# Fitting a nanobody to a multi-ubiquitin domain protein

How can a binder cover a surface where greasy side chains lie among acids and bases? Burying the greasy ones is usually favorable, but a charged group stripped of water needs a new partner. That is the problem posed by our target, a multi-ubiquitin domain-containing protein from Actinomycetes.

Target sequence: MPMADAAPKTVTITVDREPVSGVPRHTTPNEILRLAGISPASHYLVKITGRHQESFEGRGEEPITVHEHEKFVSLSTGPTPTS

The binder is a 125-residue nanobody with three recognition loops, CDR1 to CDR3.

Starting sequence: EVQLVESGGGVVQPGGSLRLSCAASGFDFRYASMYWYRQAAGIERELIAYINLNGGTEYVDSVKGRFTISRDNSENTMYLQMNSLRAEDTGLYYCAFPGVRLDDDGEPYKKYFHWGQGTLVTVSS

Numbering runs sequentially along each chain, not by an antibody scheme. All structures and binding changes here are computed predictions, not measurements. Each candidate makes its swaps on the running best, initially the starting nanobody.

## F113D

Which better describes the F113D candidate: a stronger binder than the running best, or a weaker one? A weaker one, by prediction. An aromatic ring in CDR3 gives way to a small acid. Neither version can be placed reliably on the target, so no particular contact explains the loss.

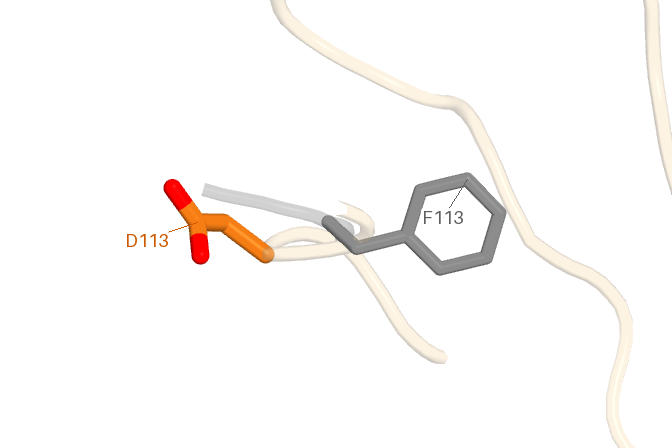
F113D, with the old binder laid onto the new pose and no target residue near enough to draw; close-ups show old side chains gray, new ones orange and target residues blue. The close-ups each come from a single predicted structure, whose polar contacts are dashed; the description keeps to bonds found in a majority of the models.

## F113W

You need a binder at least as good as the running best. Does F113W clear that bar? Yes, it is predicted to roughly match it. The binding position remains uncertain, but tryptophan may preserve useful aromatic bulk that aspartate lacks. A tie leaves the running best in place.

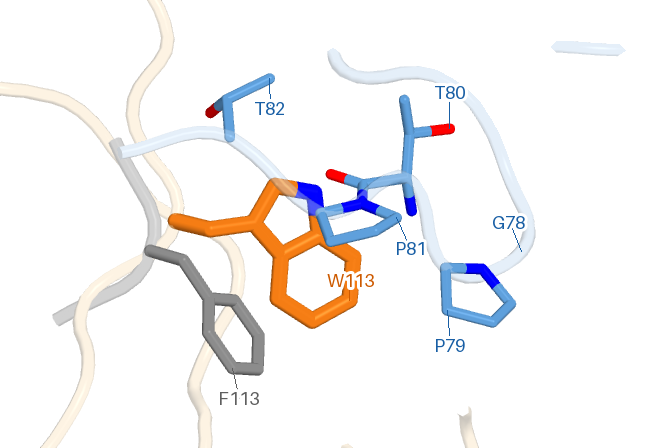
F113W beside target residues Gly78 through Thr82.

## G99L

What is the predicted binding consequence of G99L? Decline. There are no trustworthy contacts to compare. Glycine allows backbone angles that leucine resists, so the swap may strain CDR3.

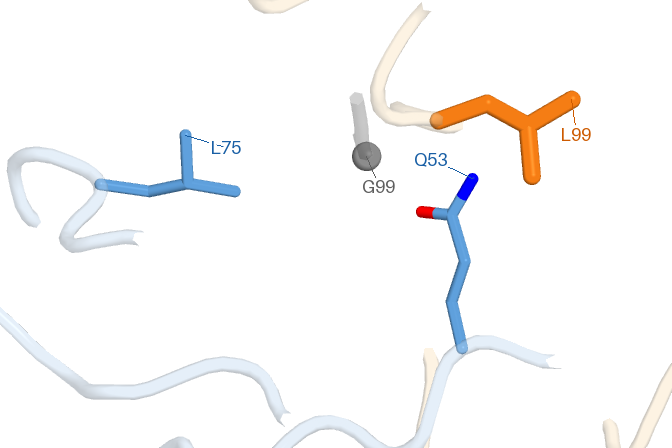
G99L with target Gln53 and Leu75.

## E107D

Does E107D improve or worsen binding? Neither; it looks neutral in the prediction and is not kept. This CDR3 swap shortens the side chain while preserving its charge, and the docking stays unresolved.

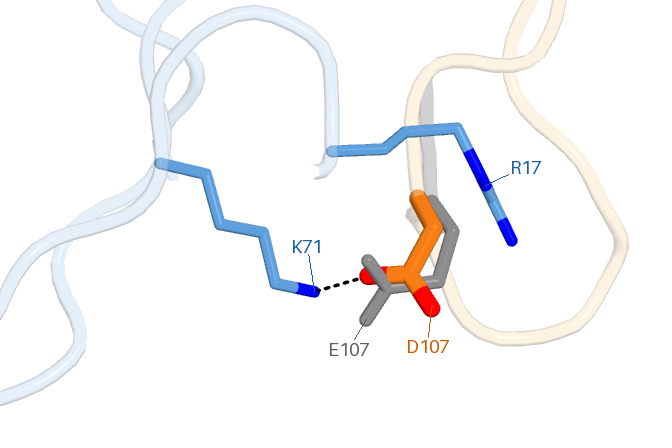
E107D with target Arg17 and Lys71.

## V100S

Is it true that V100S would impair recognition of the target? True, modelled recognition suffers. A small hydroxyl replaces a branched hydrocarbon in CDR3. Lost hydrophobic packing is a plausible cause, though neither complex is defined well enough to show it.

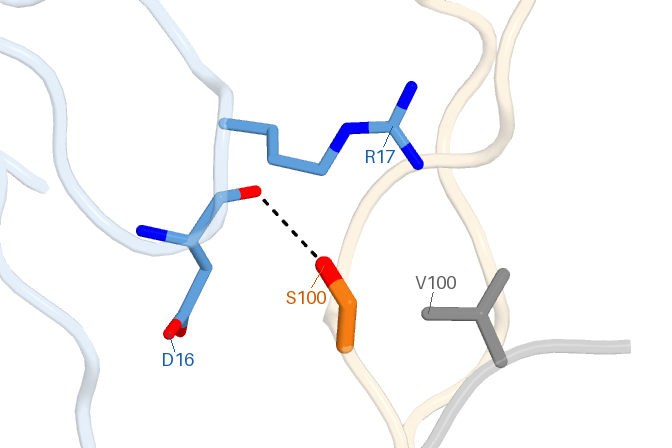
V100S with target Asp16 and Arg17, the old binder overlaid on the new pose.

## G26N

Would G26N count as an affinity-maturing change? No, it erodes predicted affinity. CDR1 may need glycine's flexibility here, but the geometry is too uncertain to confirm that.

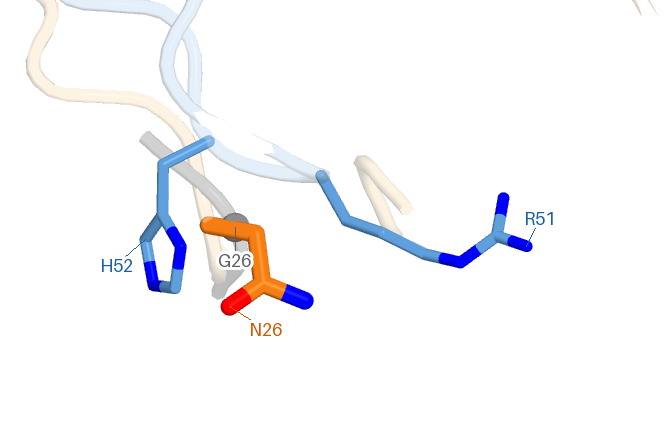
G26N with target Arg51 and His52.

## N54D + E107D

Is the N54D + E107D candidate stronger than the running best, or weaker? Neither; it is expected to bind about equally and is set aside. An amide in CDR2 becomes an acid and the CDR3 acid shortens, without producing a clear binding mode.

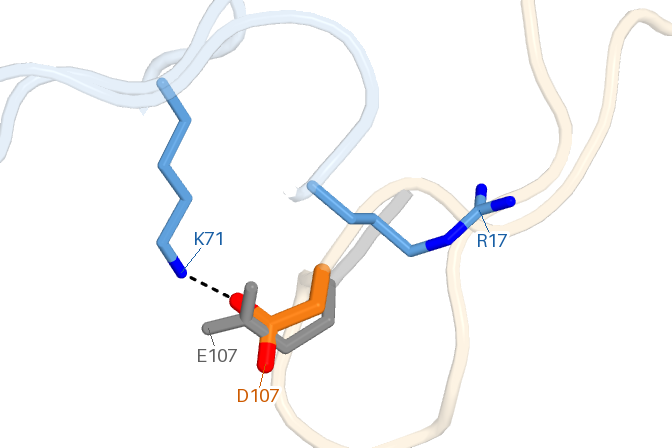
The E107D swap of this pair, with target Arg17 and Lys71.

## P108L

Is P108L at least as good as the running best? No, its predicted binding falls short. Proline restricts the backbone, so leucine may loosen a useful bend in CDR3. Neither structure offers dependable contacts to check this against.

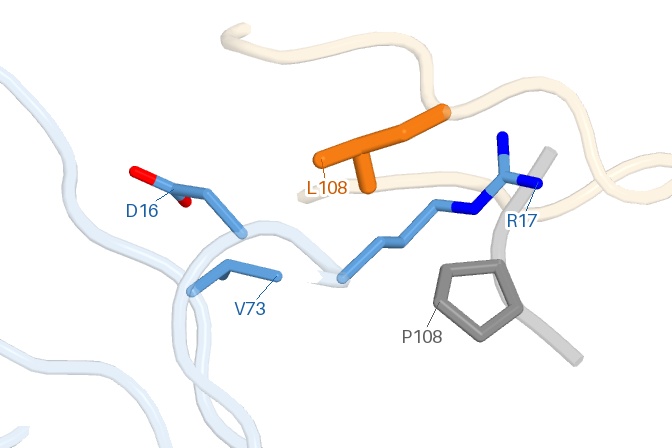
P108L with target Asp16, Arg17 and Val73, the old binder overlaid on the new pose.

## P98H + F113G

What verdict describes the computed effect of P98H + F113G on binding? Decline. CDR3 loses both a rigid proline and a phenyl ring. With the swaps made together and the interface unresolved, the blame cannot be divided.

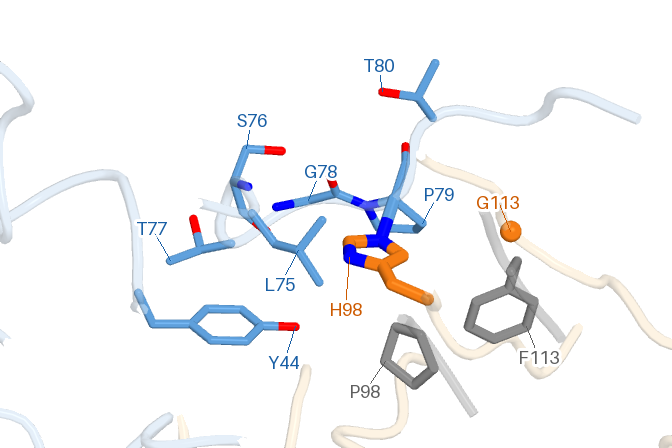
P98H + F113G with target Tyr44 and Leu75 through Thr80.

## L53D

Can you tell whether L53D improves or worsens binding? Neither; predicted binding holds about level, and the swap is dropped. Placement is still doubtful, but tolerance of an acid suggests that this CDR2 leucine supplies no essential hydrophobic contact.

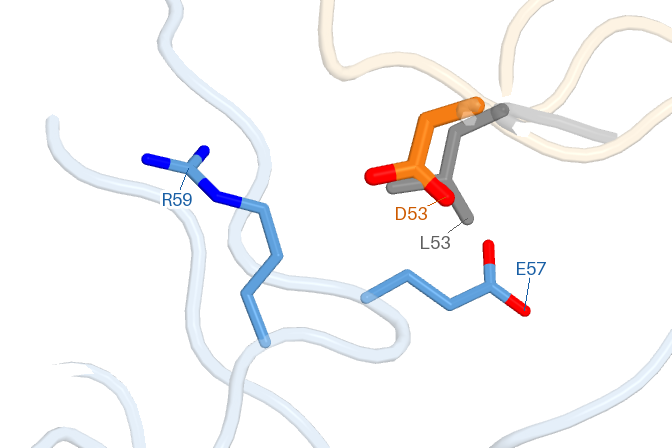
L53D with target Glu57 and Arg59.

## F27N

True or false: F27N would impair recognition? True, according to the prediction. A small amide replaces a CDR1 ring that may support the loop or meet the target. The uncertain structures cannot say which.

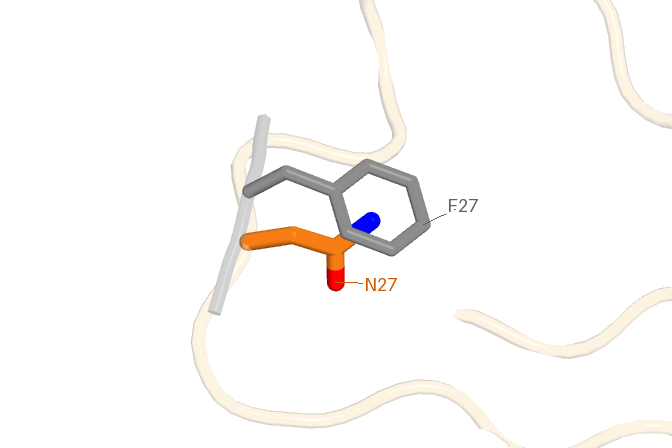
F27N, the old binder overlaid on the new pose, with no target residue close enough to draw.

## H114N

Does H114N mature affinity? No, computed affinity erodes, and the starting design remains the running best. Asparagine keeps some hydrogen-bonding ability at the end of CDR3 but lacks histidine's ring. No reliable contact accounts for the result.

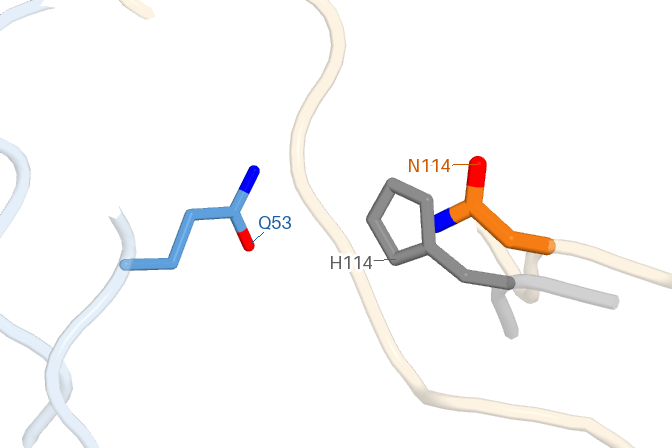
H114N with target Gln53.

## L53G + E58D

Does L53G + E58D make a stronger binder or a weaker one? A stronger one, by prediction, and it becomes the running best. Both swaps trim CDR2, removing the leucine side chain and shortening an acid.

The nanobody now has a definable position on the target, yet neither its Gly53 nor its Asp58 makes a consistent contact there. Less bulk may let the loop settle, but neither swap is tested alone, so the credit belongs to the pair.

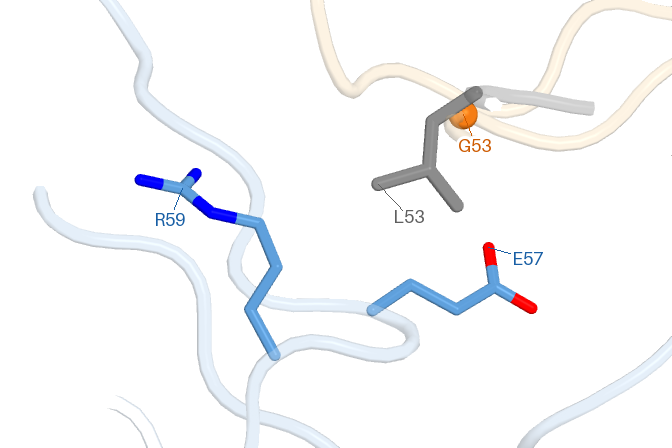
The L53G swap of this pair, with target Glu57 and Arg59.

## D28T

If the bar is the running best, does D28T clear it? Yes, and its predicted binding far surpasses it, so the swap is carried forward.

In CDR1, the binder's Asp28 makes backbone hydrogen bonds to target His52 and Gln53, but rests against target Glu54, putting like charges together. Thr28 keeps those bonds and that packing, sheds the charge and adds a hydrogen bond to His52. Elsewhere, binder Val100 comes to lie against target Val46. Trading repulsion for hydrogen bonding probably explains much of the gain.

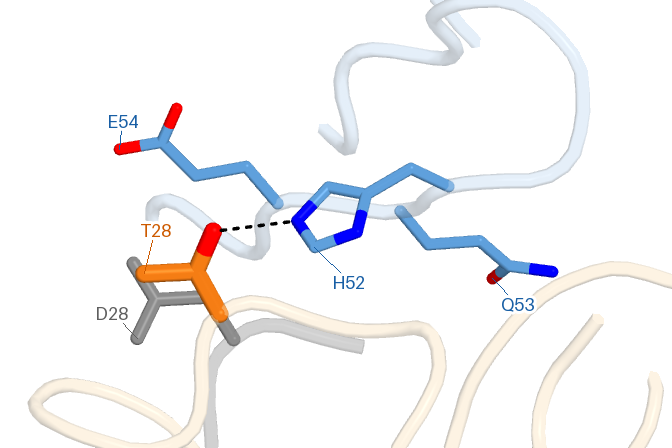
D28T with target His52, Gln53 and Glu54.

## G56I

What does G56I do to modelled binding? Improvement. This candidate becomes the running best, although neither glycine nor isoleucine at this CDR2 position holds onto the target.

The new contacts lie elsewhere. Binder Tyr35 leans on target Pro79 and hydrogen-bonds to its backbone, while binder Leu47 meets target Thr80. The effect seems indirect, perhaps through a change in the shape of CDR2.

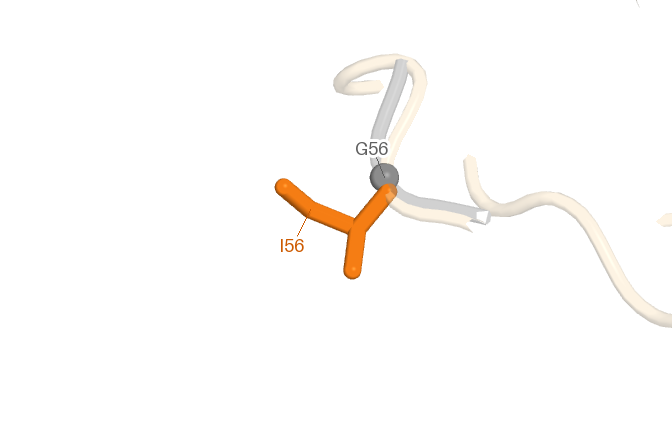
G56I, with no target residue near enough to show.

## Y31F

Does Y31F help or harm binding? It helps, in the prediction, and joins the running best. In CDR1, binder Tyr31 lies against target Arg59; Phe31 keeps that contact and also reaches target Glu54. Losing the hydroxyl may let the ring fit more closely against the hydrocarbon parts of these charged residues.

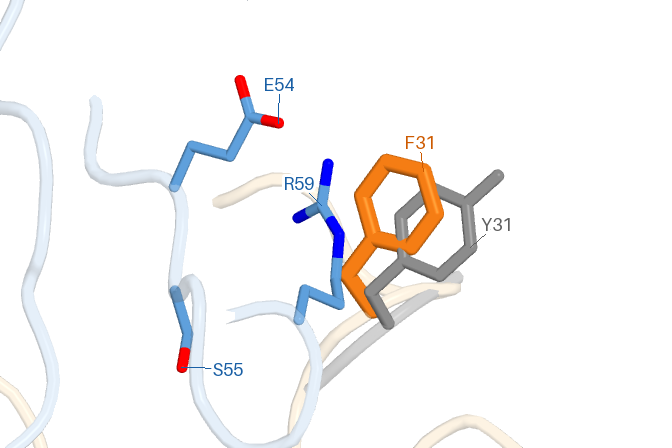
Y31F with target Glu54, Ser55 and Arg59.

## F113D

On this running best, would F113D impair recognition? Yes, predicted recognition is severely impaired, and the swap is rejected. Neither Phe113 nor Asp113 in the binder maintains contact with the target, so direct contacts do not explain it. Since aspartate loses in both backgrounds while tryptophan is tolerated in the starting one, an aromatic ring may support CDR3 from within.

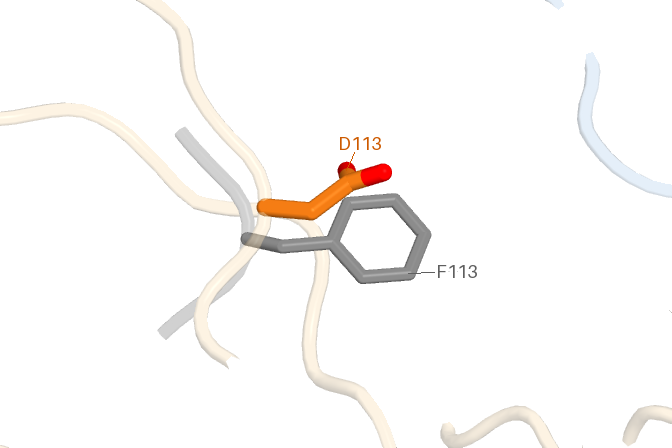
F113D, with no target residue within drawing range.

## The design with D28T + Y31F + L53G + G56I + E58D

The overall best carries these five swaps. It is predicted to bind far better than the start, with a confidently modelled interface.

Final sequence: EVQLVESGGGVVQPGGSLRLSCAASGFTFRFASMYWYRQAAGIERELIAYINGNGITDYVDSVKGRFTISRDNSENTMYLQMNSLRAEDTGLYYCAFPGVRLDDDGEPYKKYFHWGQGTLVTVSS

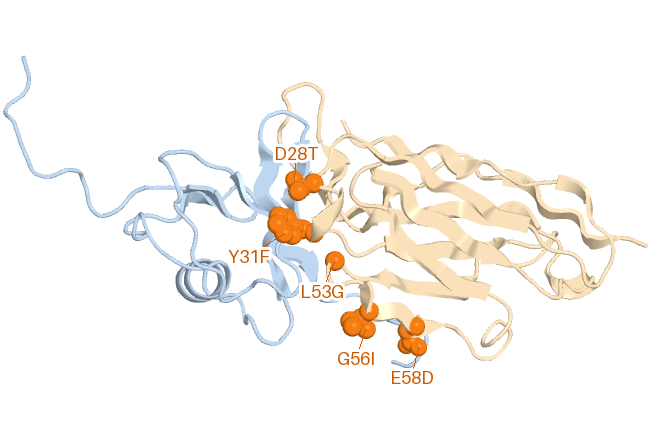
The whole final complex, with the target pale blue, the binder pale orange and side chains that differ from the start as orange spheres.

## What this target wants

Along target Arg51 to Glu54, the predictions favor backbone pairing. Binder Gly26 and Thr28 bond to the backbone of target Gln53, with binder Phe27 packed against that residue, and binder Glu1 forms a salt bridge with target Arg51. Binder position 28 does better with a neutral hydrogen-bonding side chain, and position 31 with a plain aromatic ring.

For CDR3, the predictions favor hydrophobic side chains flanked by a matching charge. Binder Val100 covers target Ile48 and Val73, helped by binder Leu102 and Pro108, while binder Glu107 pairs with target Lys71.

The target's Pro79 to Thr82 stretch rests on binder Leu47, Tyr50 and Val60. It takes hydrogen bonds from binder Tyr35 and Asp58, the latter in contact by the final model. Nearby in the binder, Gly53 together with Asp58 is favored, as is Ile56.

The predictions argue against placing an acid beside target Glu54. In the binder, they also disfavor enlarging Gly26 or Gly99, making Phe27 or Val100 polar, and exchanging Pro108 for leucine or His114 for asparagine. They favor keeping position 113 aromatic, even though it has no lasting contact with the target.